User: The target is an Asp23/Gls24 family envelope stress response protein from Tissierellia.

Target sequence: MNKNKFENGSIKISNDIFYMITAMATIEVEGVKSIVGVPSDAEKINAKNSKKGIEINFLESGIEISVKVSVEYGQKLEEIVKKIQENIKLKVEVMTSIKVLGVNICIESVEK

Starting antibody Fv, numbered sequentially along each chain: VH: QVQLLESGAVLARPGTSVKISCKASGFTFIFYAMHWVKQRPGQGLEWIGGNTALVDRTMYDPKFQGRVTITADTSTSTVFMELSSLRSEDTAVYYCARIGLAYLDYWGQGTLVTVSS VL: DIQMTQSPSSLSASVGDRVTITCKASQDVSYAYSWYQQKPEKAPKSLIYYTDYLTDGVPSRFSGSGSGTDYTLTISSLQPEDFATYYCLQLGINYATFGGGTKVEIK

Backbone model:
């Protein structure tokens, strides 16, 4: 029995929301400096700027997400990538009920 | 600084309603789910439900659905919980909490609701 | 219906003891698991998120592990400040479920 089933078909989620959730879920991970082209200040993230550095493929069975990030110097890259992937997947799925099929993280730069 | 400040203690009679609040500060309110958690005296933690303002989504544990209403006011960064048809077993501390990295990372101080017959 | 069975419900231990607390989910789902510590008259404090990541400021004597339906919190060498009640939480898409709690008392 689905005890917390997502209610009724009147809920509408625009594609822009997925970019905003992804951006927020990425920048809140410790060690992430920025998403390429997206403000690091969460209060400045909006529907338009959140699409920079993020690609989302909308498929029938779910979505695939790719994010280009800049990380702080001295981070364990494999560990930070895992944290970003996990946070994006859960936050998107919890907030939207849409399955995340995969998350690809590209580390574009390492900055001091 | 992230802070969650809950409204003050309430003394209520059986059969009435109570509405308590949780004012958030120090973060962008609409990006975080805000949850309510019940704890009866000497008992464990019980999840009640939550609200995510960005997607205008509210969810409830079935045990509370029909008696609880969770709402949010984004202009004041405040989440509310209203519990109706109060009973003695509703005597509890009610916590608000924020979902951060997939856990309840910040908690309010708790609001004691006492239902006395 | 997802349930979290936490055991034991209480235990008595001495300073320096190794303590293990378990939570079992009723179904094998890929959701986030976290652990909380609560002292009397206080809000819970987070210890562990994503099964095994320590939250900031939590001593390294705390650790988490688990997979599938079985999750554990371990305190490697119990300290006086660790006598408290501990809860696990499963966070899912449309729900959150706490374990029943484990009271850790001084022996």
């Amino acid at each position: 029995m689905n005890k917390n089933k997502f209610e009724n078909g009147s809920i509408k989620i625009s594609n822009d929301i997925f970019y905003m959730i992804t951006a927020m879920a990425t920048i809140e991970v410790e060690g992430v400096k920025s998403i390429v082209g997206v403000p690091s200040d969460a209060e400045k993230i909006n529907a338009k700027n959140s699409k920079k550095g993020i690609e989302i493929n909308f498929l029938e069975s779910g979505i695939e997400i790719s994010v280009k990030v800049s990380v702080e110097y001295g981070q364990k890259l494999e560990e930070i990538v895992k944290k970003i992937q996990e946070n994006i997947k859960l936050k998107v799925e919890v907030m939207t009920s849409i399955k995340v099929l995969g998350v690809n993280i590209c580390i574009e730069s390492v900055e001091k | 600084q992230v802070q969650l400040l809950e409204s003050g203690a309430v003394l209520a009679r059986p059969g009435t309603s109570v509405k308590i609040s949780c004012k958030a500060s120090g973060f962008t309110f609409i990006f975080y789910a805000m949850h309510w958690v019940k704890q009866r005296p000497g008992q464990g933690l019980e999840w009640i439900g939550g609200n995510t303002a960005l997607v205008d989504r509210t969810m409830y544990d079935p045990k509370f659905q029909g008696r609880v209403t969770i709402t949010a006011d984004t202009s004041t960064s405040t989440v509310f919980m209203e519990l109706s048809s109060l009973r003695s077993e509703d005597t509890a501390v009610y916590y608000c909490a924020r979902i951060g990295l997939a856990y309840l990372d910040y908690w309010g101080q708790g609001t004691l609701v006492t239902v006395s017959s | 219906d997802i349930q979290m069975t936490q055991s034991p419900s209480s235990l008595s231990a001495s300073v320096g003891d190794r303590v293990t607390i378990t939570c079992k989910a009723s179904q094998d789902v890929s959701y986030a698991y976290s652990w909380y510590q609560q002292k009397p008259e206080k809000a819970p404090k987070s210890l562990i998120y994503y099964t095994d990541y320590l939250t900031d400021g939590v001593p390294s004597r705390f650790s988490g592990s688990g997979s599938g339906t079985d999750y554990t919190l371990t305190i490697s060498s119990l300290q006086p400040e660790d006598f408290a009640t501990y809860y696990c939480l499963q966070l899912g898409i449309n729900y959150a479920t706490f374990g029943g709690g484990t009271k850790v008392e001084i022996k």

All structures and effects on binding here are computed predictions, not measurements.

What does VH I30→R + VL I93→V do?

Model: The predicted effect is positive, and this design becomes the incumbent. The starting antibody has no reliable placement on the target. Now VH R30, in CDR-H1, hydrogen-bonds to the backbone of target I45, which an isoleucine side chain cannot do, and VL V93, in CDR-L3, rests against target S97. Either swap could be responsible.

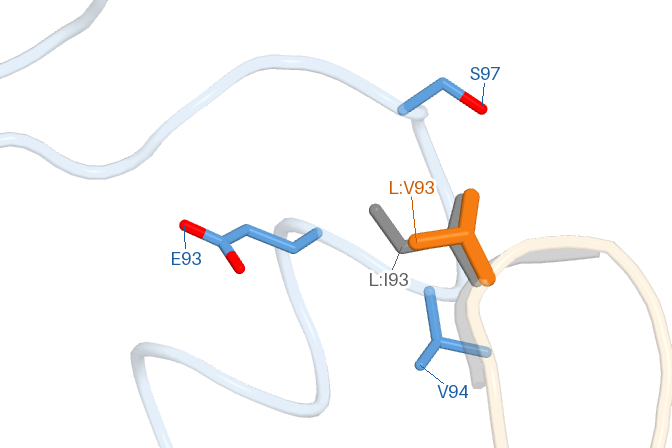
VL I93→V near target E93, V94 and S97, with the old side chain gray, the new one orange and target residues blue. The close-ups each come from a single predicted structure, whose polar contacts are dashed; the description keeps to bonds found in a majority of the models.

User: What about VH V55→I + VL Y53→G?

Model: The predicted effect is neutral, so the incumbent stays. In CDR-H2, VH I55 keeps valine's contact with target M95 and trades target I13 for I17. In CDR-L2, glycine gives up the tyrosine's packing on target K83. Elsewhere, VH R57 gains a hydrogen bond to the target M95 backbone, while contacts with target E28, L90 and K91 are lost. Gains and losses may cancel.

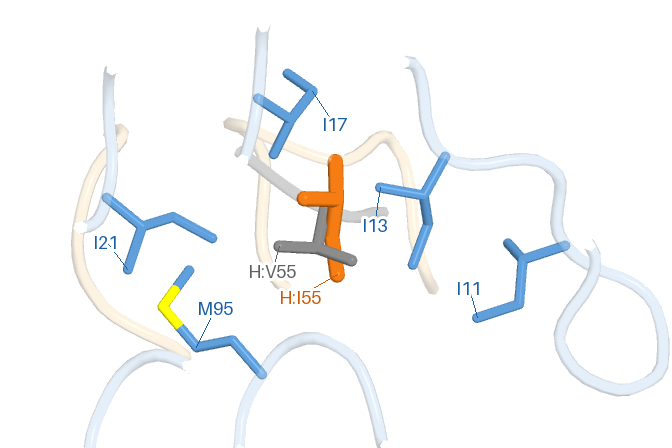
VH V55→I among target I11, I13, I17, I21 and M95.

User: And VL Y31→W?

Model: This has a negative predicted effect. VL Y31, in CDR-L1, lies against target L90 and E93, and with tryptophan the model cannot place the antibody reliably. The larger ring may fit poorly against this helix.

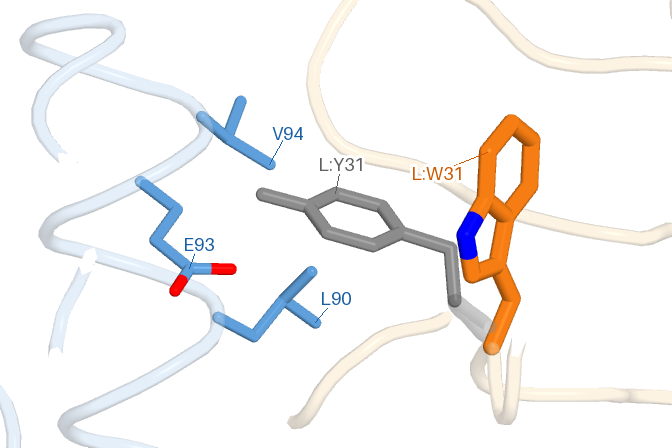
VL Y31→W beside target L90, E93 and V94.

User: How does VL Y53→M + VL L91→G fare?

Model: The predicted effect is strongly negative. In the incumbent, VL Y53 leans on target K83 and VL L91, in CDR-L3, grazes target L90; the new design has no dependable binding mode. Losing Y53 was tolerated in an earlier pair, so suspicion falls on glycine loosening CDR-L3, though neither swap is isolated.

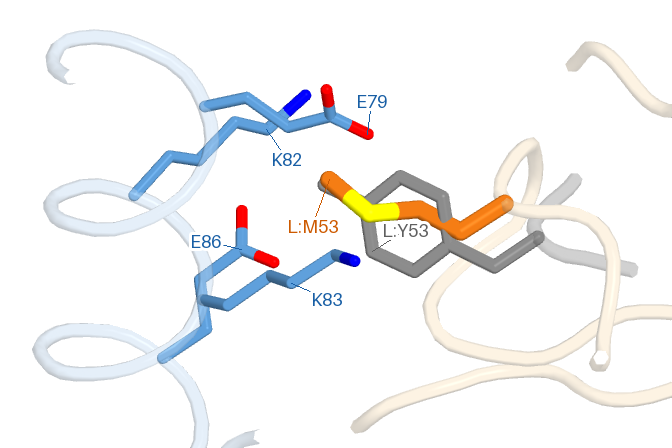
VL Y53→M near target E79, K82, K83 and E86.

User: What happens with VH R30→K + VH R57→V?

Model: Here the predicted effect is negative, and the docking becomes uncertain. VH R30 bonds to the target I45 backbone, while VH R57, in CDR-H2, packs against target I11 and hydrogen-bonds to S97 and the V94 backbone. Lysine keeps the charge with less reach, and valine's side chain cannot hydrogen-bond, so either loss could matter.

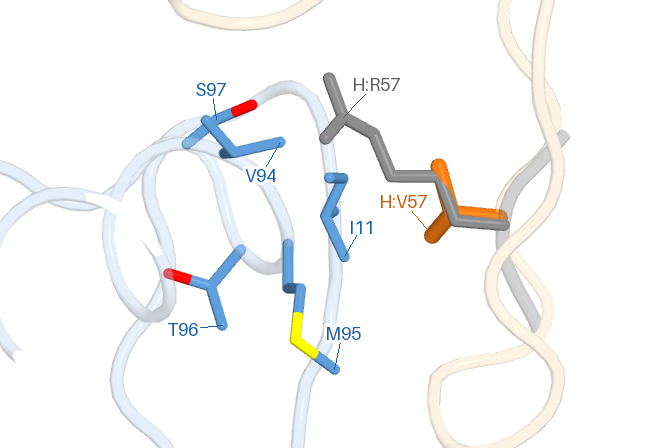
VH R57→V with target I11, V94, M95, T96 and S97.

User: And VH G100→D + VL V93→L?

Model: Negative is the predicted effect, with no trustworthy arrangement of the complex. VH G100, in CDR-H3, hydrogen-bonds through its backbone to target K91, and VL V93 touches target S97. Aspartate might seem to suit a lysine, but it adds bulk at a close approach and a negative charge near target E28. The longer leucine could also be at fault.

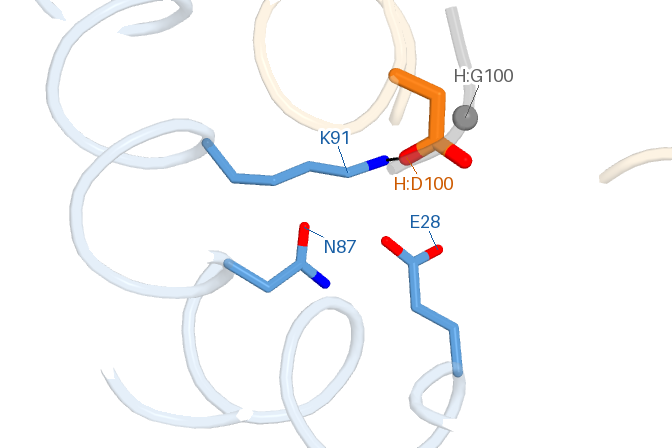
VH G100→D near target E28, N87 and K91.

User: What does VH T28→V do alone?

Model: Its predicted effect is negative, leaving the antibody without a settled position. VH T28, in CDR-H1, sits against target A42 and E43 and hydrogen-bonds to E43. Valine has nearly the same shape but no hydroxyl, which suggests that the hydrogen bond matters.

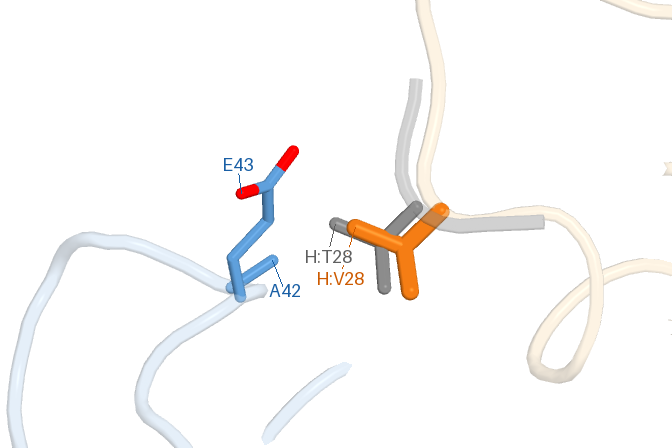
VH T28→V beside target A42 and E43.

User: And the opposite exchange, VH V55→T?

Model: The predicted effect is negative too, and no reliable complex forms in the model. VH V55 nestles against target I13 and M95, where a hydroxyl would probably be poorly accommodated. That fits the earlier tolerance of isoleucine, which keeps the position nonpolar.

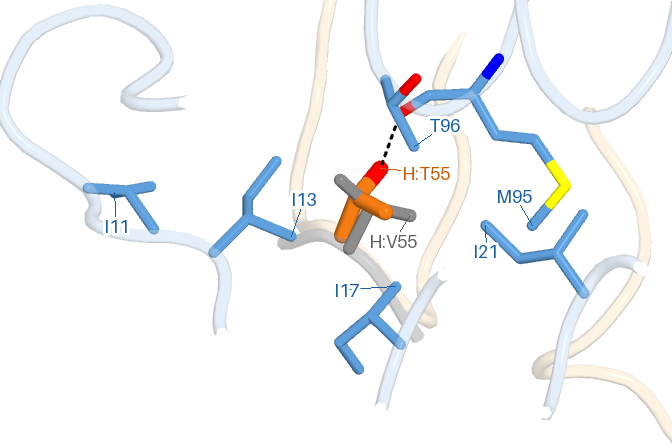
VH V55→T among target I11, I13, I17, I21, M95 and T96.

User: What about VH T28→N + VL G92→A?

Model: The pair has a large negative predicted effect, and its placement is unresolved. Asparagine can hydrogen-bond, but may lack the geometry of VH T28 against target A42 and E43. VL G92, in CDR-L3, only brushes target V94, yet even a methyl group could strain a loop shaped around glycine. The two effects cannot be separated.

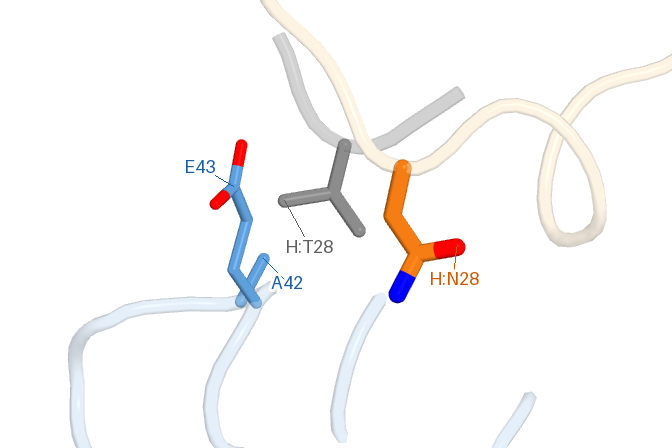
VH T28→N next to target A42 and E43.

User: How about VL Y50→V + VL G92→W?

Model: The predicted effect comes out negative, again without a clear binding mode. VL Y50, in CDR-L2, covers target E86 and L90 and hydrogen-bonds to N87, a span that valine is unlikely to match. Tryptophan may also crowd the spot where VL G92 approaches target V94.

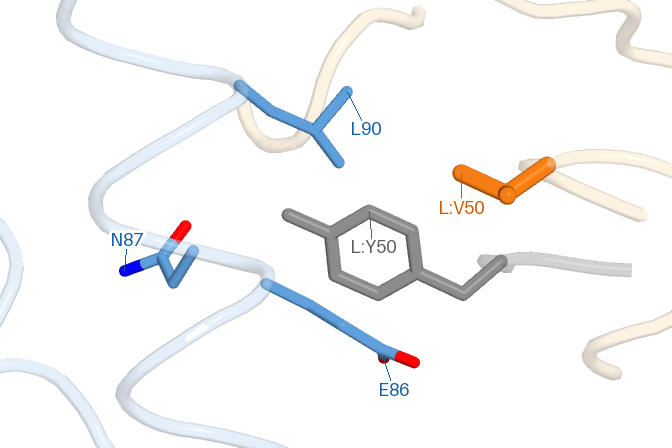
VL Y50→V near target E86, N87 and L90.

User: What comes of VH T52→A + VH I99→L?

Model: A strongly positive predicted effect makes this the new incumbent. In CDR-H2, VH A52 packs on target M95 as threonine did. In CDR-H3, VH L99 keeps a light touch on target K91 and also grazes V94.

Contacts shift elsewhere: VL L91 settles onto target L90 and VL V93 reaches target E93, while VH A102 and VL Y31 leave target L90 and VL Y50 loses its bond to target N87. Removing a hydroxyl beside methionine or reshaping CDR-H3 may improve the seating, but neither swap can claim the gain alone.

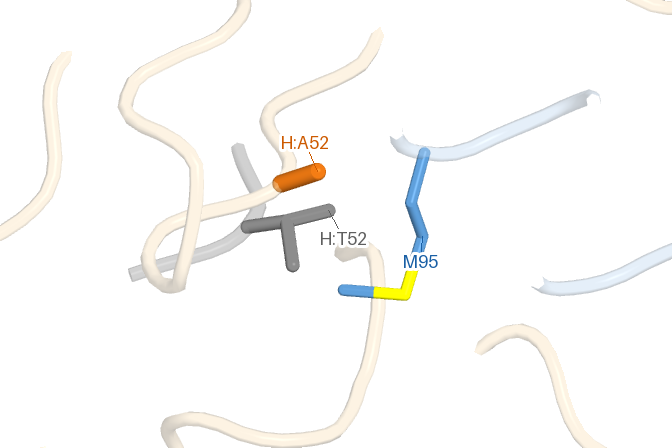
VH T52→A beside target M95.

User: And VL L91→T?

Model: Against the new incumbent, the predicted effect is negative. Leucine packs on target L90, whereas the shorter, polar threonine only skims L90 and V94. VL V93 also loses target E93 and S97. VL Y50 gains a hydrogen bond to the target N87 backbone, apparently too little to replace that packing.

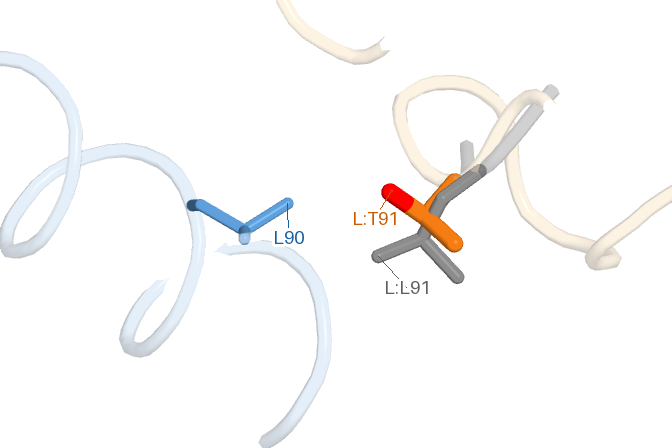
VL L91→T beside target L90.

User: What does VH D56→L do?

Model: It has a negative predicted effect. Neither residue at this CDR-H2 position touches the target consistently, so the contacts do not explain the result.

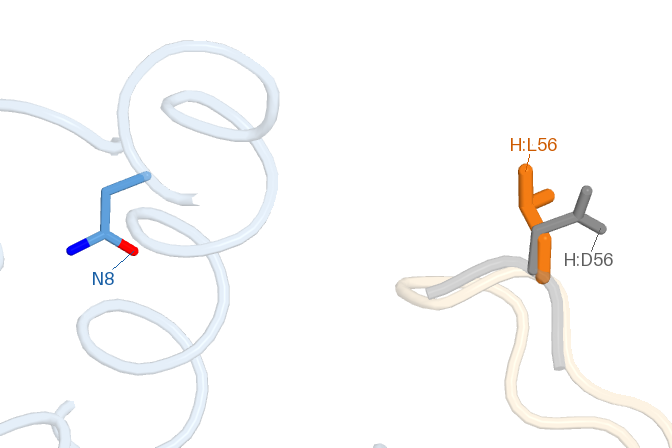
VH D56→L with target N8.

User: And VH R30→K + VH T58→I?

Model: The predicted effect is negative by a wide margin. The hydrogen bond from VH R30 to the target I45 backbone disappears, and lysine makes only glancing contact with target M20 and M95. VH position 58 has no lasting target contact either way. Both designs containing VH K30 lose ground, which points toward arginine, although each carries a second swap.

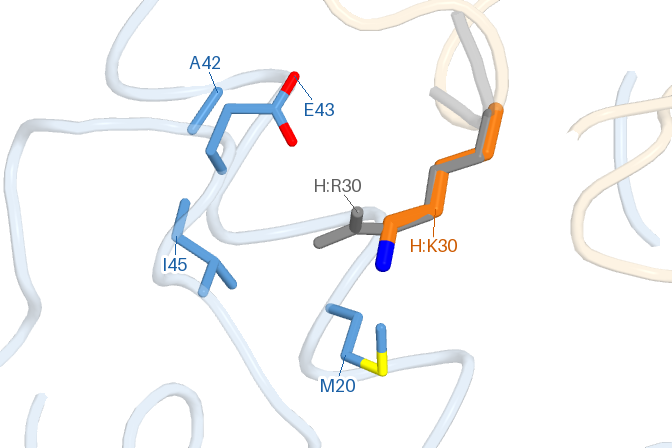
VH R30→K near target M20, A42, E43 and I45.

User: What about VH A33→V?

Model: The predicted effect is large and positive, so this design takes over as incumbent. VH A33, in CDR-H1, makes no regular target contact, but valine reaches target M95. Its extra methyl groups probably fill space beside a methionine already contacted by CDR-H2.

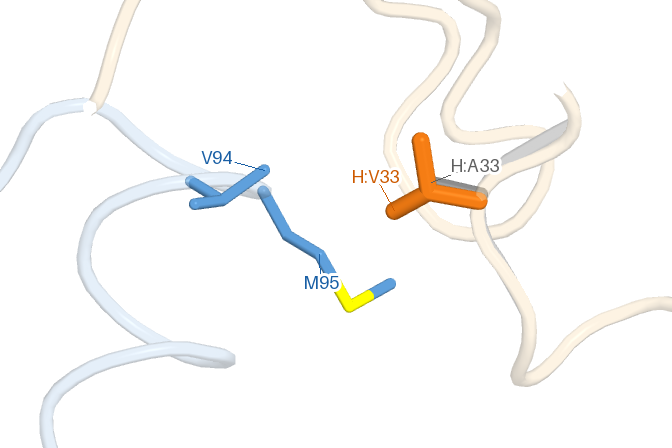
VH A33→V beside target V94 and M95.

User: Which design is best overall?

Model: This incumbent, carrying VH I30→R + VH A33→V + VH T52→A + VH I99→L + VL I93→V. It has a confidently modelled interface and is predicted to be far better than the start.

Final sequence: VH: QVQLLESGAVLARPGTSVKISCKASGFTFRFYVMHWVKQRPGQGLEWIGGNAALVDRTMYDPKFQGRVTITADTSTSTVFMELSSLRSEDTAVYYCARLGLAYLDYWGQGTLVTVSS VL: DIQMTQSPSSLSASVGDRVTITCKASQDVSYAYSWYQQKPEKAPKSLIYYTDYLTDGVPSRFSGSGSGTDYTLTISSLQPEDFATYYCLQLGVNYATFGGGTKVEIK

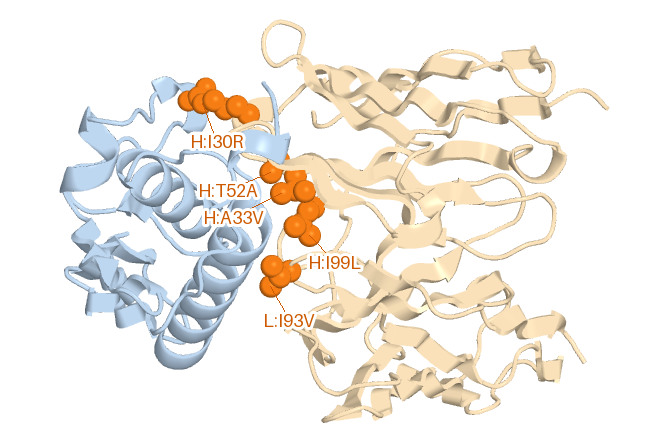
The whole final complex, with the target pale blue, the binder pale orange and side chains that differ from the start as orange spheres.

User: What does this target want from a binder?

Model: The predictions favor compact nonpolar side chains around target M95, supplied by VH V33, A52 and V55. VH L54 extends this cover to target I17 and I21, and the rings of VH F31 and Y32 lie on target M24.

Around that patch, they favor specific hydrogen bonds: VH T28 to target E43, VH R30 to the target I45 backbone, VH R57 to target S97 and the V94 backbone, and the VH G100 backbone to target K91.

Along the target helix from K83 to V94, the favored design uses tyrosines at VL 31, 50 and 53 for both packing and hydrogen bonding, with leucines at VL 91, VH 99 and VH 101.

The predictions argue against threonine at the nonpolar sites VH 55 and VL 91, removing the hydroxyl at VH 28, tryptophan at VL 31 and leucine at VH 56. More tentatively, since these swaps appear only in pairs, they discourage lysine at VH 30 and replacing the glycines at VH 100 and VL 92.